Changes to a minibinder against YdaF

The target is the ribosomal N-acetyltransferase YdaF from Bacillaceae.

Target sequence: MFEYKIDEELSLKMIDHQDAEELFDLSDRSRDHIRTWLPWINFTKEVEDTRNYIKMCLRRFAENDGLTVCILYHGKIAGVVDFHEMDKKNNVTSIGYWMGDEYKGRGLLTRACRVLCHYAFEELGMNRIEIRAASKNIKSRGVPERLGFKQEGVIRQAALLYDEYTDHVVYGILKEEWRKKEAHI

Starting binder sequence: SMLEGLAKLQKEAKKAPDKLEALYVFKARLKEENKQGKVKAYLTEKEYRDFIEWIEIVIEFFES

Predicted structure:
């Protein structure tokens, strides 16, 4: 298994087709909460839809245009984190994520994102990481805030979600800011 | 580490016009580096095998 262990309970796994059934089951159990901010769940009706999503993730990886990992908690898929845009000219990428309902509120997502921030800055040579979240999605906004991202602005009425316009908050962090935060003295 | 190996291939990989060419390029590069003894600098033998196996699983998925 292509896995990076964070500690005894938490690891990151490169997504592949073997994850389709477990990932679908997690998303299906969490459907009502995912639907609140992430309407893609409404088009994920069966395992084959999840398998097609995984195929898209692997295509983006093969094209050097993204990276998708599963978060494993005690060997079970707890959620997904990705780089969904990779601007190699300007060295910028964006992080997106979702967690299964039973795994929320445990700090797992923040710990996973910290590893991916390190990867982007120190291994991929990125200069800037962005996280964009709906302004009312307080739980999602907590992740970049806990990681020390700067709130850089609000994009008013950035998305139409279930017949309602929603604002998006843009969070950013720079390589130099990340390195200062991670330094030990 | 697995992340160091992944980063090396991601930085050196070219965008490909199709999904399988990119995967084959990744696999071939990693195997060539292993023959040159370069992989041991950042992957254990188990990590190398796990990486190759994952690439092969992905290729099989796209071909099925």
């Amino acid at each position: 298994m292509f896995e990076y262990k964070i500690d005894e309970e938490l690891s990151l796994k490169m997504i592949d087709h073997q994850d389709a059934e477990e990932l679908f089951d997690l998303s299906d159990r969490s459907r009502d909460h995912i639907r609140t901010w992430l309407p893609w769940i409404n088009f994920t009706k069966e395992v084959e839809d999840t398998r097609n999503y995984i195929k898209m993730c692997l295509r983006r990886f093969a094209e050097n245009d993204g990276l998708t990992v599963c978060i494993l908690y005690h060997g079970k898929i707890a959620g997904v984190v990705d780089f969904h845009e990779m601007d190699k000219k300007n060295n910028v990428t964006s992080i997106g994520y979702w967690m299964g309902d039973e795994y929320k509120g445990r700090g797992l997502l923040t710990r996973a994102c910290r590893v991916l921030c390190h990867y982007a800055f120190e291994e991929l040579g990125m200069n800037r990481i962005e996280i964009r979240a709906a302004s009312k999605n307080i739980k999602s906004r907590g992740v970049p805030e806990r990681l020390g991202f700067k709130q850089e602005g609000v994009i008013r009425q950035a998305a139409l979600l279930y017949d309602e316009y929603t604002d998006h908050v843009v969070y950013g962090i720079l390589k130099e800011e990340w390195r200062k935060k991670e330094a030990h003295i | 580490s697995m992340l160091e190996g992944l980063a090396k291939l991601q930085k050196e990989a070219k965008k490909a016009p199709d999904k399988l060419e990119a995967l084959y390029v990744f696999k071939a590069r990693l195997k060539e580096e292993n023959k040159q003894g370069k992989v041991k600098a950042y992957l254990t033998e188990k990590e190398y095998r796990d990486f190759i196996e994952w690439i092969e699983i992905v290729i099989e998925f796209f071909e099925s």

Nothing here is measured in a laboratory: the structures and all effects on binding are computed predictions.

1. With the starting design as the reference, what does L to Y at binder position 3 do? In helix 1, L3 rests against target Y4 and Y119. Result: The mutant ranks lower, and no reliable pose emerges. Tyrosine's polar hydroxyl may be unwelcome among these hydrophobic surfaces.

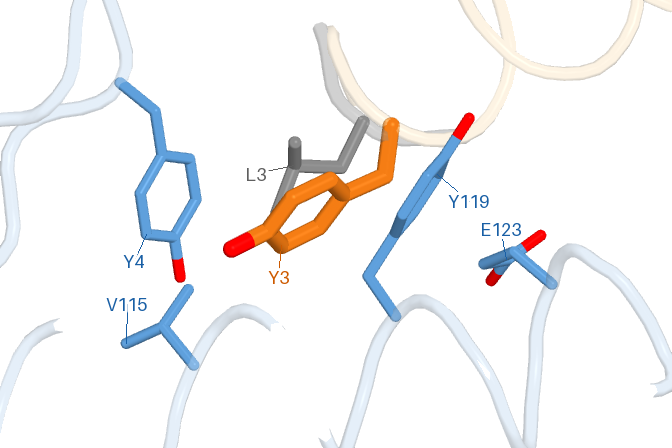
L to Y at position 3, with the old side chain gray, the new one orange, and target Y4, V115, Y119 and E123 blue. Here and below, any dashes link polar atoms that lie close in one sampled model; the text goes by what most predictions agree on, which may be fewer bonds.

2. What about D to L at position 50? This helix 4 aspartate touches target M1. Result: Predicted affinity is lower. The binder cannot be placed with confidence, so there are no contacts to explain the preference for aspartate.

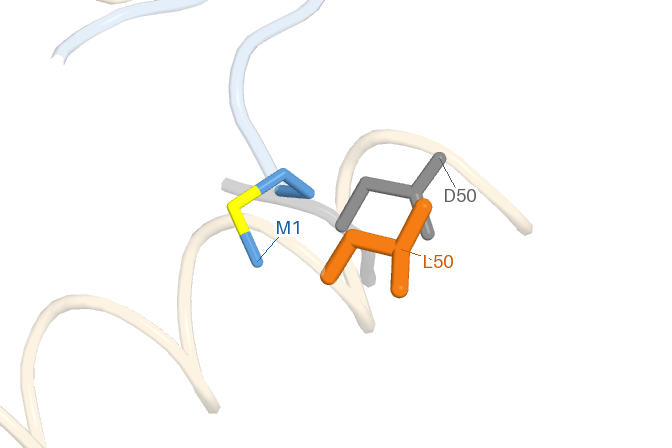
D to L at position 50, beside target M1.

3. How does V to D at position 58 fare? The valine, also in helix 4, lies against target L58. Result: The calculation disfavors it and leaves the pose uncertain. A charged group next to leucine probably gives up water without gaining a polar partner.

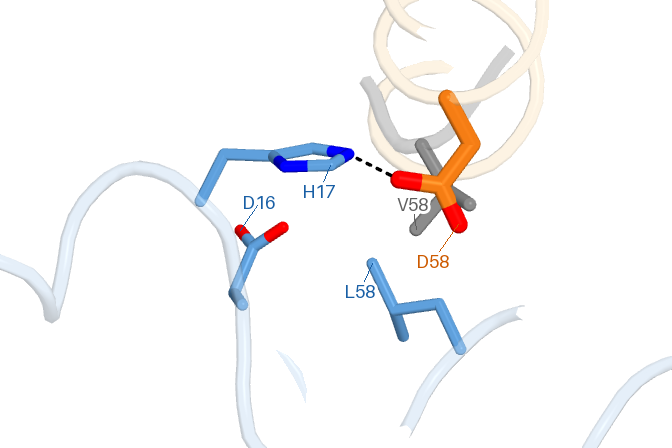
V to D at position 58, with target D16, H17 and L58.

4. What follows from Q to W at position 10? From helix 1, Q10 touches target F61, Y119 and L124, with a hydrogen bond to Y119 and a backbone hydrogen bond to N64. Result: This mutant ranks lower and has no dependable pose. Tryptophan may be too bulky and rigid for this partly polar site.

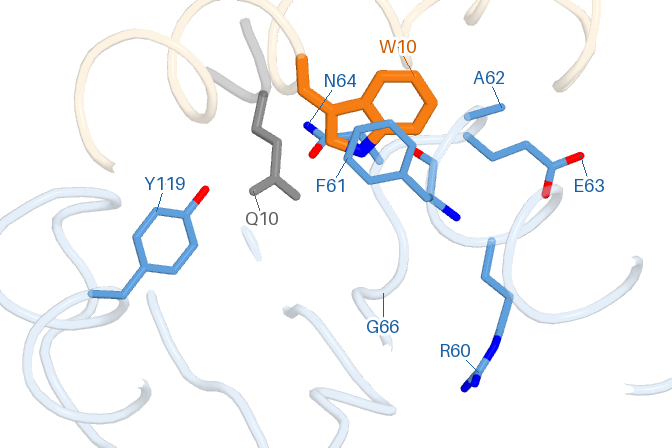
Q to W at position 10, overlaid on the reference pose near target F61, N64 and Y119.

5. And Q to K at position 10, replacing the same glutamine beside target F61, N64, Y119 and L124? Result: The rank is about the same, so the starting design remains the reference. K10 keeps touching F61 and L124 but loses glutamine's hydrogen bonds. Binder L6 and A7 stop packing against target Y119, while binder S1 and M2 reach target Y4, perhaps offsetting the losses.

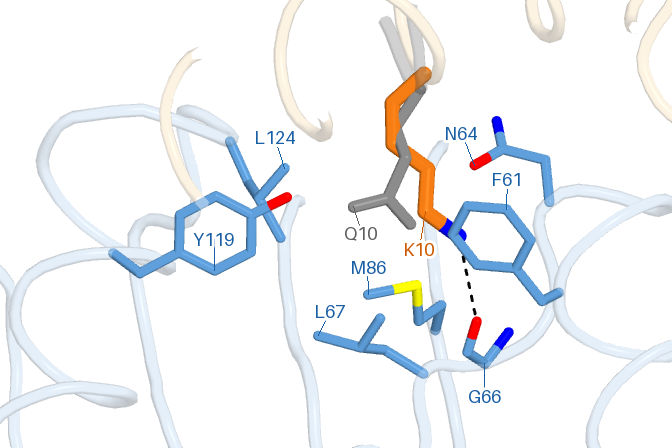
Q to K at position 10, with target F61, N64, Y119 and L124.

6. What happens with L to F at position 3, where leucine contacts target Y4 and Y119? Result: Predicted affinity is far higher, and this mutant becomes the reference. F3 keeps those partners and extends to target L12, L67, V115 and L116, although binder L6 and A7 give up some contacts. The ring seems to fill a hydrophobic pocket more fully than leucine. Tyrosine differs only by its hydroxyl, which points to that group as the problem in mutant 1.

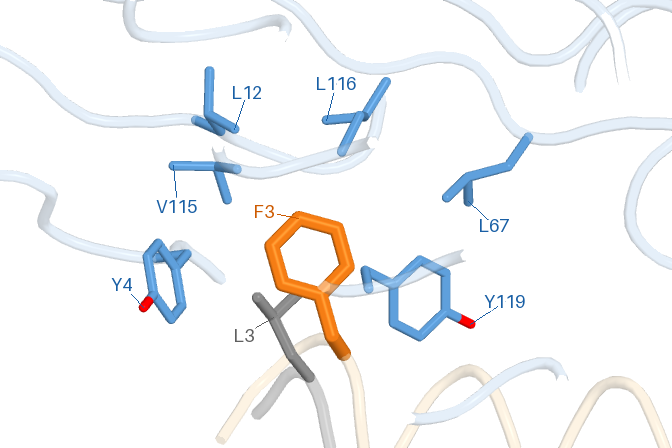
L to F at position 3, among target Y4, L12, L67, V115, L116 and Y119.

7. What is the effect of F to V at position 62? This helix 4 ring lies along target K55, L58 and R59. Result: The mutant ranks lower than the reference. V62 reaches only R59, suggesting that a large side chain is needed to cover this part of the target helix.

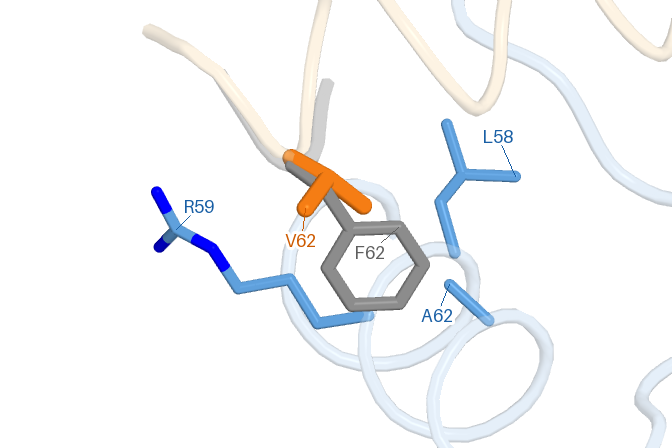
F to V at position 62, with the reference binder overlaid on the mutant pose near target L58, R59 and A62.

8. How does I to T at position 57 compare? In helix 4, I57 meets target D16 and H17. Result: The change is disfavored by the calculation. T57 retains H17 but loses D16, and hydrogen bonds rearrange elsewhere. Even beside polar residues, isoleucine's larger nonpolar surface may be worth more than a hydroxyl.

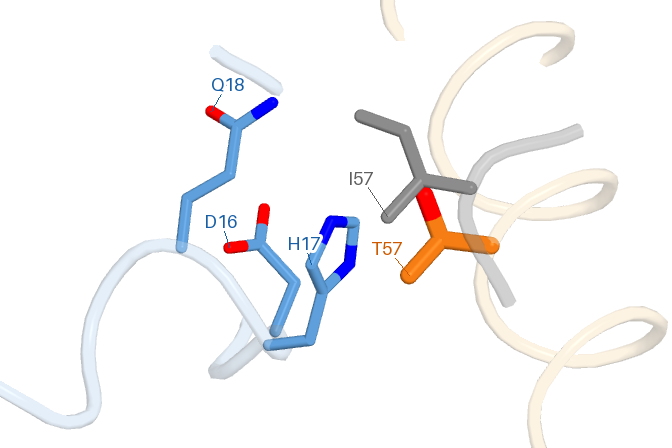
I to T at position 57, with target D16, H17 and Q18.

9. What does A to L at position 13 bring? This helix 1 alanine touches target A62. Result: The mutant ranks higher and becomes the reference, carrying F3 and L13. Leucine keeps A62 and also reaches target F61, while binder Q10 trades hydrogen bonds to the target backbone for one to Y119. The added hydrophobic cover on target F61 is the likely benefit.

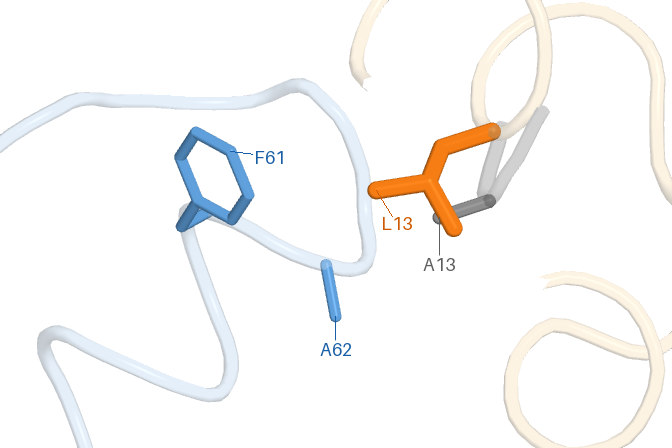
A to L at position 13, beside target F61 and A62.

10. Where does L to I at position 6 land? From helix 1, L6 sits against target F2, M14 and F61. Result: Predicted affinity is essentially unchanged, and the reference keeps leucine. I6 has the same partners, so this hydrophobic patch apparently accepts either branching pattern.

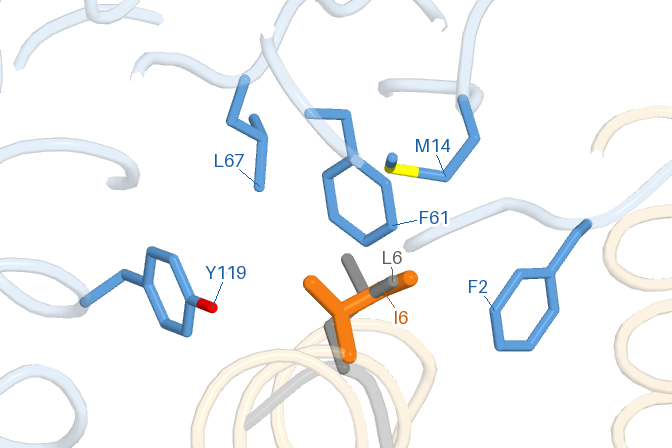
L to I at position 6, with target F2, M14 and F61.

11. What about K to Q at position 14? This helix 1 lysine contacts target loop residues N64 and K88. Result: The calculation has no clear preference, and K14 stays. Glutamine forms a hydrogen bond to N64 but loses touch with K88, plausibly an even trade.

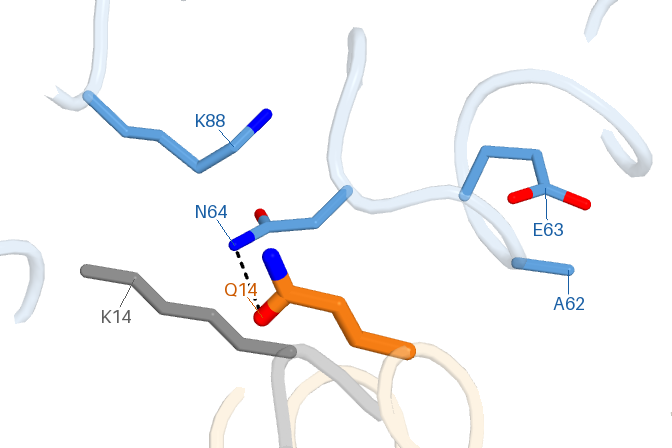
K to Q at position 14, near target N64 and K88.

12. How does F to V at position 51 fare? The helix 4 phenylalanine leans on target F2. Result: This mutant ranks far lower. V51 still touches F2, so the contact partners alone do not explain the drop. A broad aromatic ring may cover F2 in a way that valine cannot.

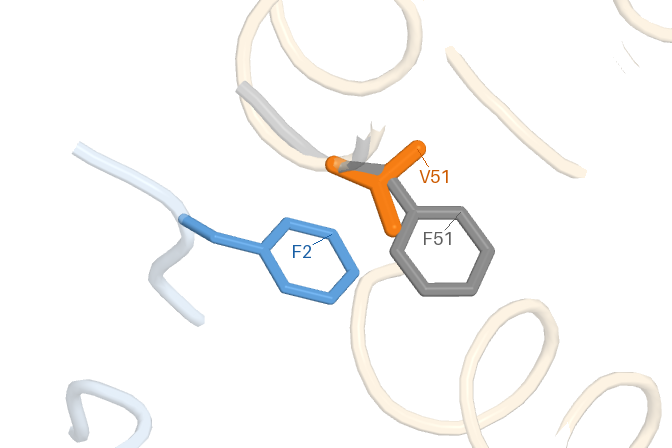
F to V at position 51, beside target F2.

13. What comes of E to R at position 4? In helix 1, E4 lies near target E123, another negative charge. Result: The rank hardly moves, and the reference retains E4. Arginine does form a salt bridge with E123, but water may screen the charges enough that neither pairing matters much.

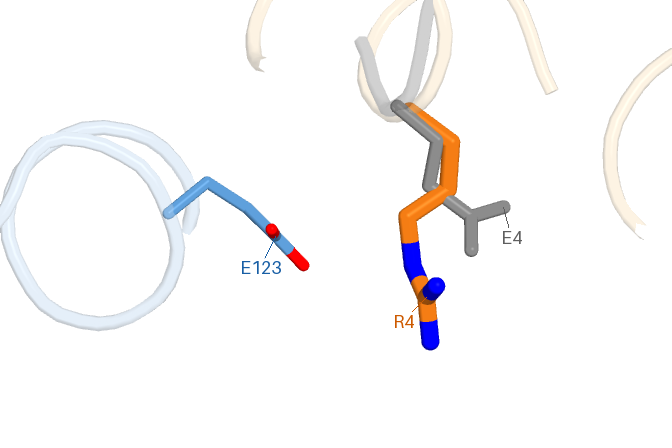
E to R at position 4, beside target E123.

14. What does F to A at binder position 61 do? This helix 4 ring contacts target H17, K55 and L58. Result: The calculation strongly favors it, and A61 joins F3 and L13 in the reference. Alanine keeps L58 and gains a backbone hydrogen bond to target R59. Binder S64 now forms a hydrogen bond to target K55, while binder V58 and A7 settle against target A62 and Y119, respectively. Despite its contacts, the ring may have kept helix 4 from seating well.

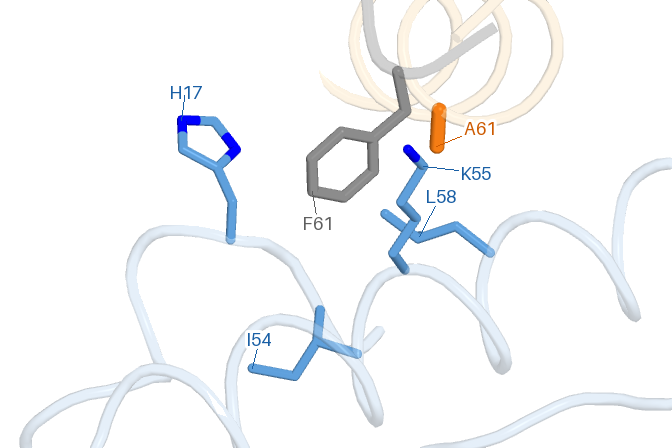
F to A at binder position 61, with target H17, I54, K55 and L58.

15. How does Q to K at position 10 behave in this reference? Here Q10 touches target F61, Y119 and L124 and forms a hydrogen bond to Y119. Result: Predicted affinity is lower, so Q10 stays. Lysine makes hydrogen bonds to target N64 and the G66 backbone but leaves Y119, and binder A7 loses both its packing and its backbone hydrogen bond there. That bond survives in mutant 5, which may partly explain why the same change is neutral in that setting.

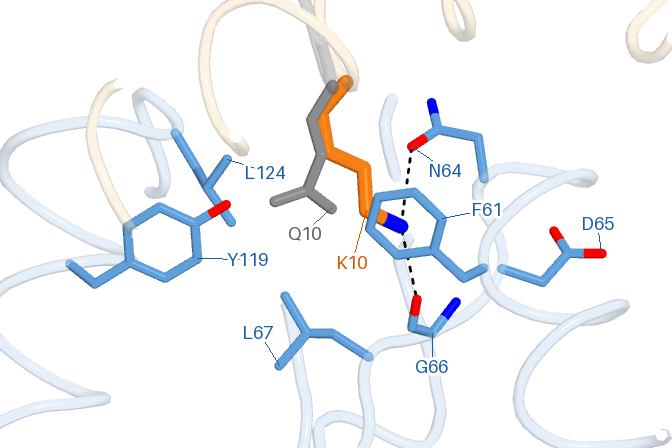
Q to K at position 10, with target F61, N64, G66, Y119 and L124.

16. What happens with F to Q at position 3? The ring sits among target Y4, L12, V115, L116 and Y119. Result: The mutant ranks lower. Q3 touches only Y4 and Y119, losing the aliphatic side of the pocket. A polar amide is probably a poor match for that lining.

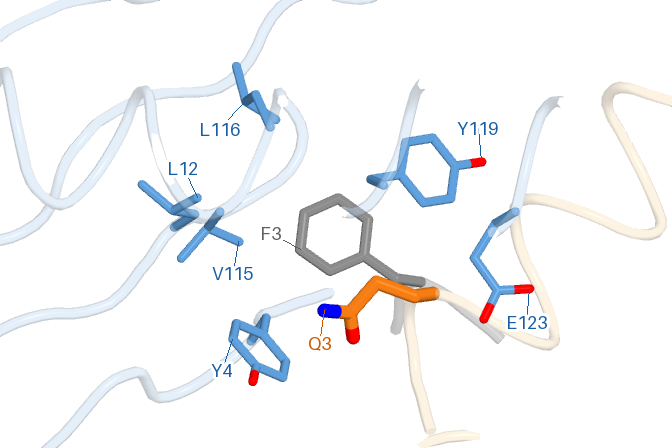
F to Q at position 3, among target Y4, L12, V115, L116 and Y119.

The best design overall is mutant 14, with far higher predicted affinity than the start and a confidently modelled interface. It carries L to F at position 3, A to L at position 13 and F to A at position 61.

Final binder sequence: SMFEGLAKLQKELKKAPDKLEALYVFKARLKEENKQGKVKAYLTEKEYRDFIEWIEIVIEAFES

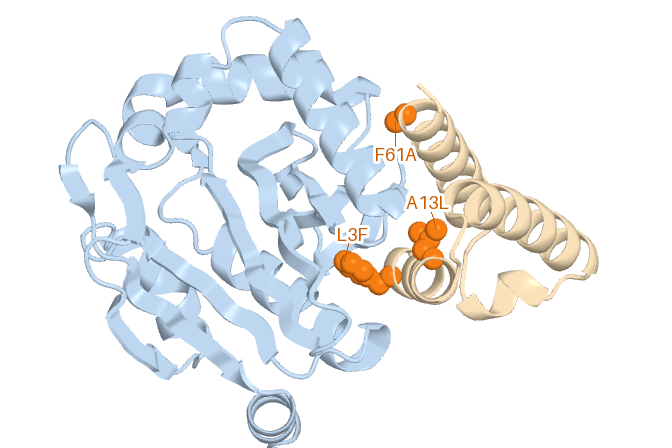
The final complex, with the target pale blue, the binder pale orange and side chains that differ from the start as orange spheres.

What does YdaF want from a binder? On helix 1, the predictions favor phenylalanine at position 3, in the pocket lined by target Y4, L12, V115, L116 and Y119. Around target F61, they favor leucine at position 13, leucine or isoleucine at 6, and glutamine at 10, which also forms a hydrogen bond to target Y119. A new salt bridge at position 4 or hydrogen bond at 14 makes little difference.

On helix 4, they favor phenylalanine at positions 51 and 62, isoleucine at 57, valine at 58 and aspartate at 50, with a small alanine at 61 facing target L58 and R59. Binder W54 spans target F2, M14, L58 and F61 in the model, though no mutant tests it. The predictions argue against polar groups at positions 3, 57 and 58, tryptophan at 10 (and lysine there in the final design), leucine at 50, shrinking 51 or 62 to valine, and a bulky ring at 61.